Side-chain substitutions in a minibinder against an Acidovorax DUF2141 protein

A phenylalanine on a loop marked one edge of the binding site on the target, a DUF2141 domain-containing protein from unclassified Acidovorax. Beside it lay strands bearing aromatic and aliphatic side chains, bordered by charged and polar ones.

The target sequence was: MARAHAADVRVGIENLPTVPSRIFVAVYDSAETMKSNTPLRTEITGAQGDPTVVSFRDLPAGTYAFVAFADENSNGKLDTNLVGMPTERYGFSNNVMGLFGPPDFNAASVQVPDQPKSISIKLR

The starting binder, 83 residues long, was: NELKRMLMMIMEMLRIMYWMLWAMLMPAAMRLAERRRERERRGGNEEDEREEREIMEEMRMYQMMMDILEEMYKMVRRMYDAQ

Folding the sequences together gives this model.
């Protein structure tokens, strides 16, 4: 078989906005790339119900972190509350948060085997 | 225990500023991904590459500021713990 150890990963995005929105999902393969926001892969799709499934095809077996963001107005901006904090329109794999801000790679990391896998991310 | 309370308030302010920057960073990452997909579909030119570089510079600026805020948070946290 010429293909390396890879599999499709389905990411179910839950707790979506009630208005039409676009869903952005990014995959990181290391702490360094996650911190510098240099994703291995990205997917963008229109929300199609709760959950909306975003698929990453042929992801090599390994350790990855996923981040999801909902763009409610298709304006490329994350909605914020009155004090400037983002509303609950983002999430991370393992549904974790960091002590200061977004989680680090290890906290959000999932093992992707060489067979199909499904995960869910609940937007906050 | 006024000092501890002040340090906690500073830490919370730094958290809010960090999240505000993250909220600017993620949409920029989305715009970059969108433009790269369009360029791959129709072929790119020098204008497309310049515009992508501008988004990447914007993102680096947010990331740099976020790194500074994180270091400031660590310092304040150490002061809080040392009391």
């Amino acid at each position: 078989m010429a293909r390396a150890h890879a599999a499709d990963v389905r990411v179910g995005i839950e707790n979506l906005p009630t208005v039409p929105s676009r869903i952005f999902v990014a995959v990181y393969d290391s702490a360094e790339t996650m911190k510098s926001n240099t994703p291995l892969r990205t997917e963008i799709t229109g929300a199609q119900g709760d959950p909306t499934v975003v698929s990453f095809r042929d992801l090599p077996a390994g350790t990855y972190a996923f981040v999801a963001f909902a763009d409610e107005n298709s304006n490329g901006k994350l909605d914020t509350n009155l004090v400037g904090m983002p509303t609950e329109r983002y999430g991370f794999s393992n549904n974790v948060m960091g002590l200061f801000g977004p989680p680090d790679f290890n906290a959000a990391s999932v093992q992707v085997p060489d067979q199909p896998k499904s995960i869910s991310i609940k937007l906050r | 225990n006024e000092l501890k309370r002040m340090l906690m308030m500073i830490m919370e302010m730094l958290r809010i500023m960090y999240w505000m920057l993250w909220a600017m960073l993620m949409p920029a990452a989305m715009r970059l991904a969108e433009r790269r997909r369009e360029r791959e579909r129709r072929g790119g030119n020098e204008e497309d590459e310049r515009e992508e570089r501008e988004i990447m510079e914007e993102m680096r600026m947010y990331q740099m500021m976020m790194d500074i805020l994180e270091e400031m948070y660590k310092m304040v946290r150490r002061m809080y713990d040392a009391q």

Binder helix 1 lay across the strands, helix 2 passed target K35 and S36, and both met the loop phenylalanine, F100. All structures and binding effects were predicted by computation, not measured. Each step was compared with the parent sequence, the best design up to that point.

The first step made the substitution L25D in helix 1, where leucine had rested against target N37. The variant was predicted to bind better and became the parent sequence. The aspartate formed a hydrogen bond to N37, probably suiting that polar amide better than leucine had, although binder R37 lost its salt bridge to target E43.

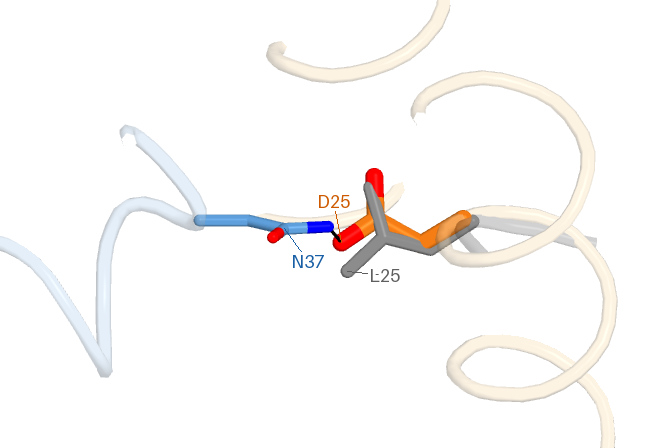
L25D is shown beside target N37, with the old side chain gray, the new one orange and the target blue. The close-ups each come from a single predicted structure, whose polar contacts are dashed; the description keeps to bonds found in a majority of the models.

The next step combined A33V in helix 1 with E70R in helix 2. The alanine had touched target T42, while the glutamate had paired with target K35 and leaned on F100. The variant was predicted to engage the target less strongly and was discarded. Valine added contact with target I44, but binder A29 lost target F24, and arginine left F100 and placed a positive charge near K35. Repulsion was a plausible cause, though the two substitutions were not separated.

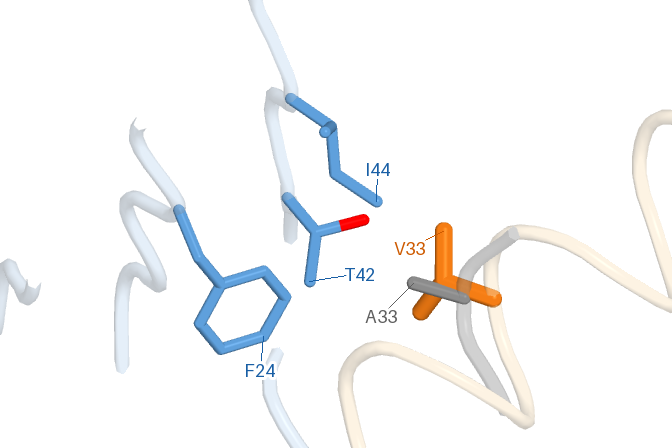
A33V is shown with target F24, T42 and I44.

A33S then changed only the alanine beside target T42. The prediction was essentially no change in binding, and alanine stayed. Serine kept the contact and added a hydrogen bond to T42, which may only have repaid the cost of removing water from its hydroxyl.

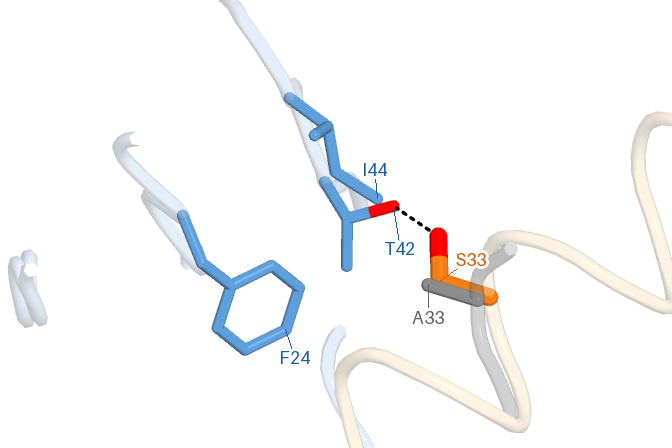
A33S is shown with target F24, T42 and I44.

D25M and Q63M together replaced the aspartate bonded to target N37 and a helix 2 glutamine bonded to the backbone of target S36. Predicted binding deteriorated, and neither was kept. The methionines lay along target residues 35 to 37 without those hydrogen bonds, and the binder shifted. Its W22 gained bonds to target N37 and the M34 backbone, but contacts with target Y90, M97 and P86 were lost. This edge seemed to favor polar partners.

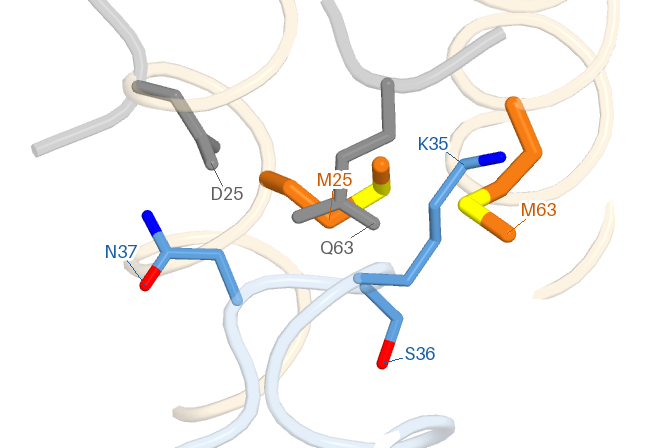
Q63M and D25M are shown with target K35, S36 and N37.

L69M altered a helix 2 leucine that only grazed target F100. The variant brought no clear predicted gain or loss and was set aside. Methionine remained just as peripheral, which probably explained the tolerance, although binder L14 lost contact with target F100 and binder W19 with target F92.

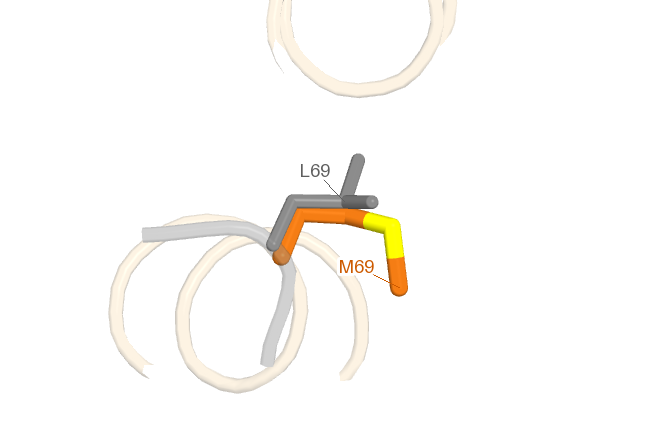
L69M is shown with no target residue near enough to draw.

W19N replaced a helix 1 tryptophan that spanned target Y90, F92, M97, G101 and P102. The variant was predicted to engage the target far less strongly and was rejected. Asparagine made only a hydrogen bond to the G101 backbone, apparently a poor exchange for the broad nonpolar surface buried by an indole ring.

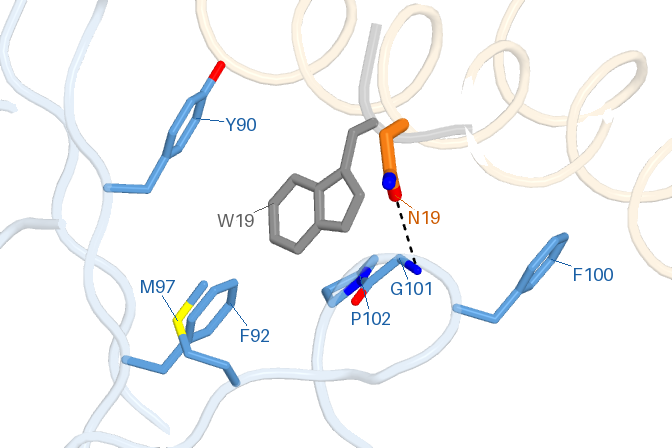
W19N is shown with target Y90, F92, M97, F100, G101 and P102.

One turn earlier, R15M changed an arginine lying against target F100. The prediction was a worse binder, so arginine stayed. Methionine still touched F100, but neighboring binder L14 no longer did. The contacts offered no firm explanation, though a polar tip may have suited this position better.

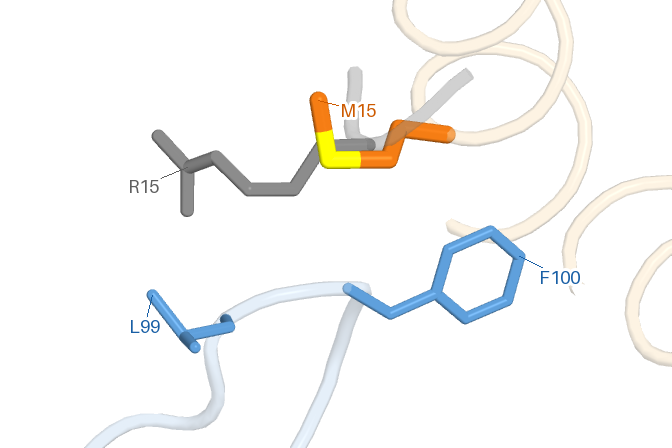
R15M is shown with target L99 and F100.

M30L exchanged a helix 1 methionine that reached target R22, F24, I44, F69 and D71. Computed binding deteriorated, and the substitution was dropped. Leucine retained the hydrophobic partners but missed R22 and D71, while binder W19 lost target F92 and binder A29 lost target F24. The shorter, branched chain probably could not follow the surface as methionine had.

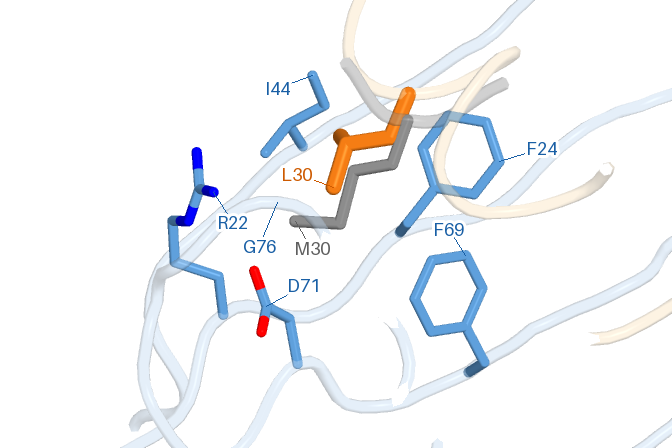
M30L is shown with target R22, F24, I44, F69, D71 and G76.

M26A shortened the methionine one turn away, which lay on target F24, V67 and F69. This variant was dropped, with far worse predicted binding. Alanine merely brushed target N37, and binder A29 again lost F24. The truncation probably left a gap over the hydrophobic center of the strands.

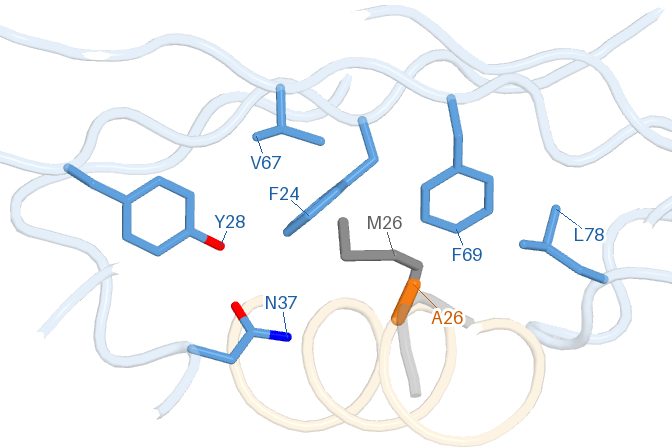
M26A is shown with target F24, Y28, N37, V67, F69 and L78.

E70T returned to the glutamate that paired with target K35 and touched F100. The variant was expected to bind less strongly than the parent sequence and was not kept. Threonine made no salt bridge and scarcely reached F100. Since it carried no charge, losing the glutamate's contacts appeared costly even without the repulsion suspected for E70R.

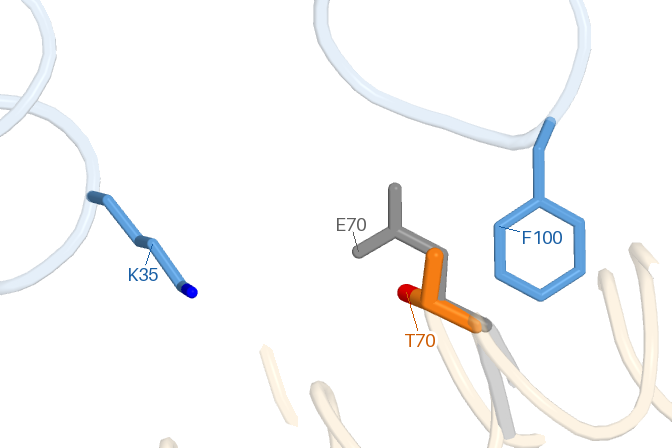
E70T is shown with target K35 and F100.

R60H changed a helix 2 arginine that had no persistent contact with the target. The prediction was little change in binding, and the parent sequence stood. Histidine found no lasting partner either, consistent with a position outside the working interface.

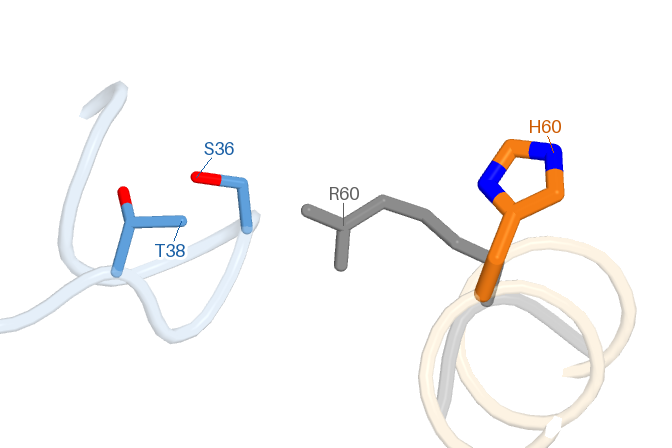
R60H is shown with target S36 and T38.

A23G and P27R came together in helix 1, where alanine had touched target P86 and proline target F69. Predicted binding improved, and both joined D25 in the parent sequence. Arginine kept the F69 contact and formed salt bridges with target D71 and E88, while glycine only skimmed F69 and E88. Binder W22 also gained F69, and binder A33 lost target T42. Charge pairing was a likely contributor, but removing a helical proline or making room with glycine could also have helped, and neither substitution was tested alone.

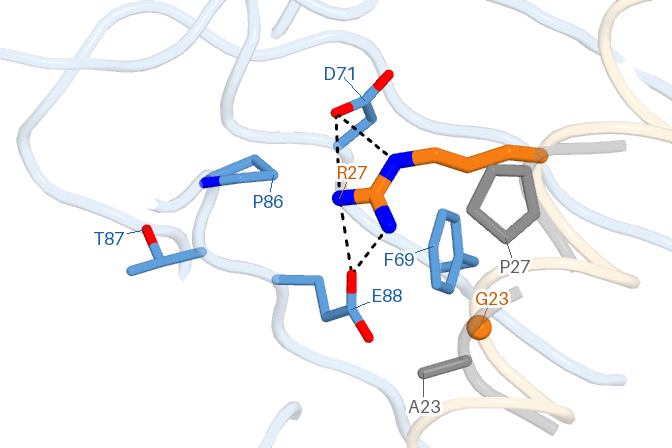
P27R and A23G are shown with target F69, D71, P86, T87 and E88.

M26F put a ring in place of the methionine, which now rested on target F24 and F69. The variant was predicted to bind far worse and was dropped. Phenylalanine touched target A26, V67 and F69 but not F24. Its binder neighbors gained some contacts and lost others, including W22 with target F69 and M30 with target R22. Given the alanine result, the site seemed to require a flexible chain of the proper size as well as hydrophobicity.

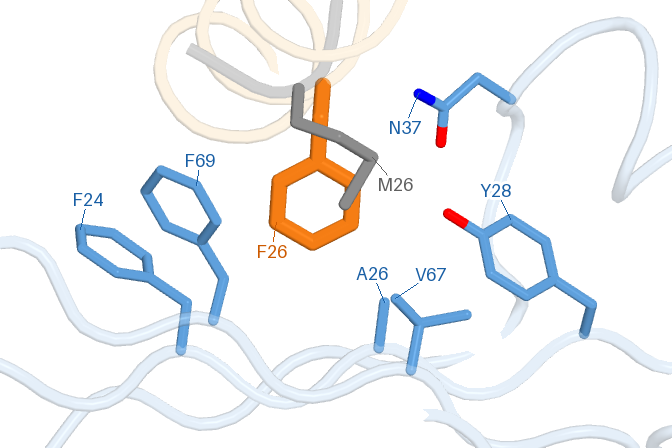
M26F is shown with target F24, A26, Y28, N37, V67 and F69.

L14D introduced a charge at a helix 1 leucine that touched target F100. The variant was predicted to engage the target about as strongly as the parent sequence, which was retained. Aspartate still lay against F100, suggesting that this contact did not depend on a hydrophobic side chain.

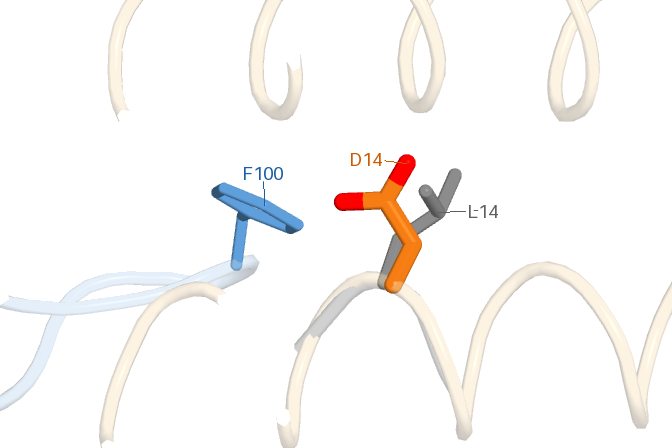
L14D is shown with target F100.

W22Y and E34Q were paired in helix 1. The tryptophan had covered target V67, F69, Y90, F92 and P102, and the glutamate had formed a salt bridge with target R22 and touched I44. No appreciable change in binding was predicted, and neither was adopted. Tyrosine kept Y90, F92 and P102, while glutamine kept I44 and hydrogen-bonded to R22. Each may have preserved enough of the original role, although opposing effects could have cancelled.

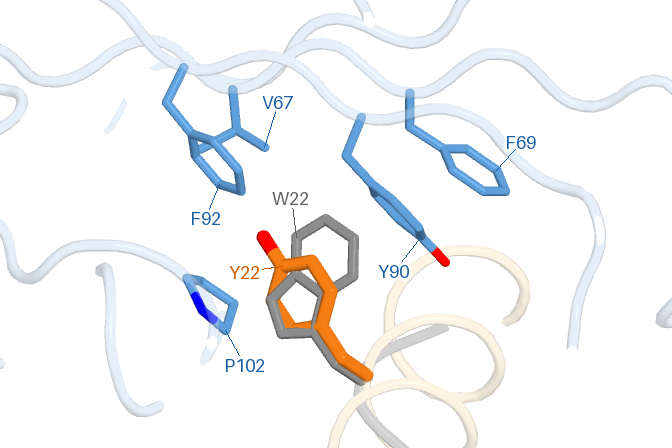
W22Y is shown with target V67, F69, Y90, F92 and P102.

R15Q revisited the arginine against target F100. Modelled binding remained comparable, and arginine stayed. Glutamine kept that contact and bonded to the backbone of target L99 and F100, while binder E70 lost its salt bridge to target K35. These changes may have balanced, and the contrast with methionine fitted a preference for polarity here.

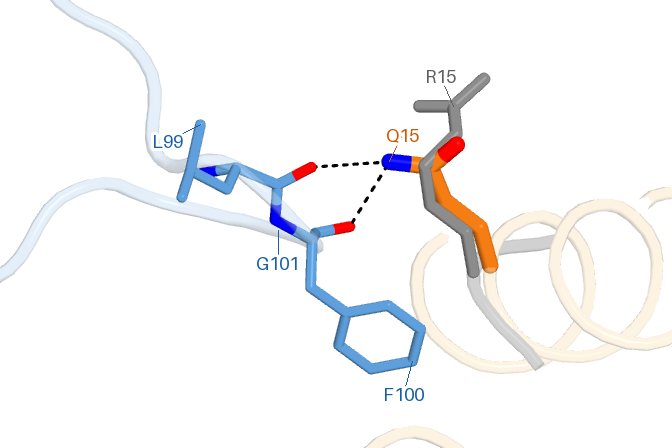
R15Q is shown with target L99, F100 and G101.

Y18L and M26Y replaced a helix 1 tyrosine lying on target F100 and P102 and the methionine on target F24 and F69. The variant was rejected, its predicted binding far worse. Leucine hardly reached F100, which also lost binder L14 and E70. The new tyrosine touched target F24, Y28, N37, V67 and F69 and hydrogen-bonded to Y28. A ring at position 26 may again have fitted poorly despite these contacts, but its effect could not be separated from the uncovering of the loop.

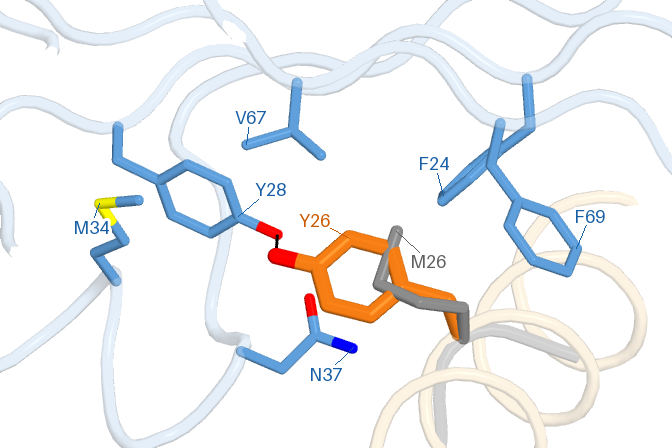
M26Y is shown with target F24, Y28, M34, N37, V67 and F69.

The best design carried L25D, A23G and P27R. It was predicted to bind far better than the starting binder, and its interface was modelled with confidence.

Its sequence was: NELKRMLMMIMEMLRIMYWMLWGMDMRAAMRLAERRRERERRGGNEEDEREEREIMEEMRMYQMMMDILEEMYKMVRRMYDAQ

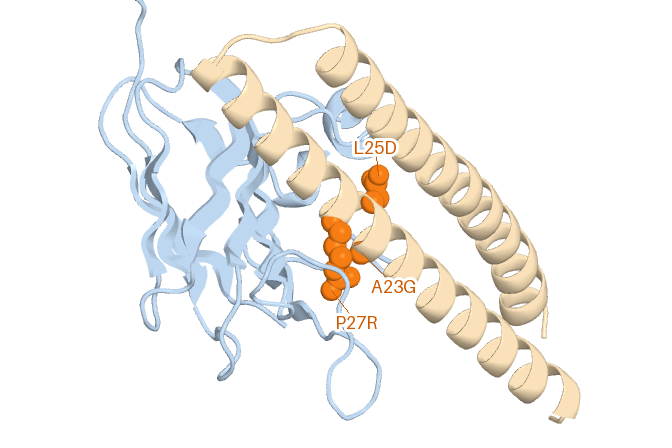
The final complex is shown with the target pale blue, the binder pale orange and the side chains that differ from the start as orange spheres.

The predictions favored a binder with large aromatic side chains against target Y90, F92 and the F100 loop: W19 most clearly, probably Y18, and tryptophan or perhaps tyrosine at position 22. Over target F24 and F69, they favored flexible methionines at binder positions 26 and 30. Around this core they favored matched polar partners, with binder D25 facing target N37, binder Q63 facing target S36, binder E70 facing target K35, and binder R27, accompanied by G23, facing target D71 and E88. Binder position 15 appeared to prefer a long polar chain, while positions 14, 60 and 69 tolerated the changes tried, as position 33 did serine. The changes to avoid, on these predictions, were shrinking W19, putting alanine or a ring at 26, branching at 30, giving up the glutamate at 70, and replacing the hydrogen-bonding pair at 25 and 63 with hydrophobic residues.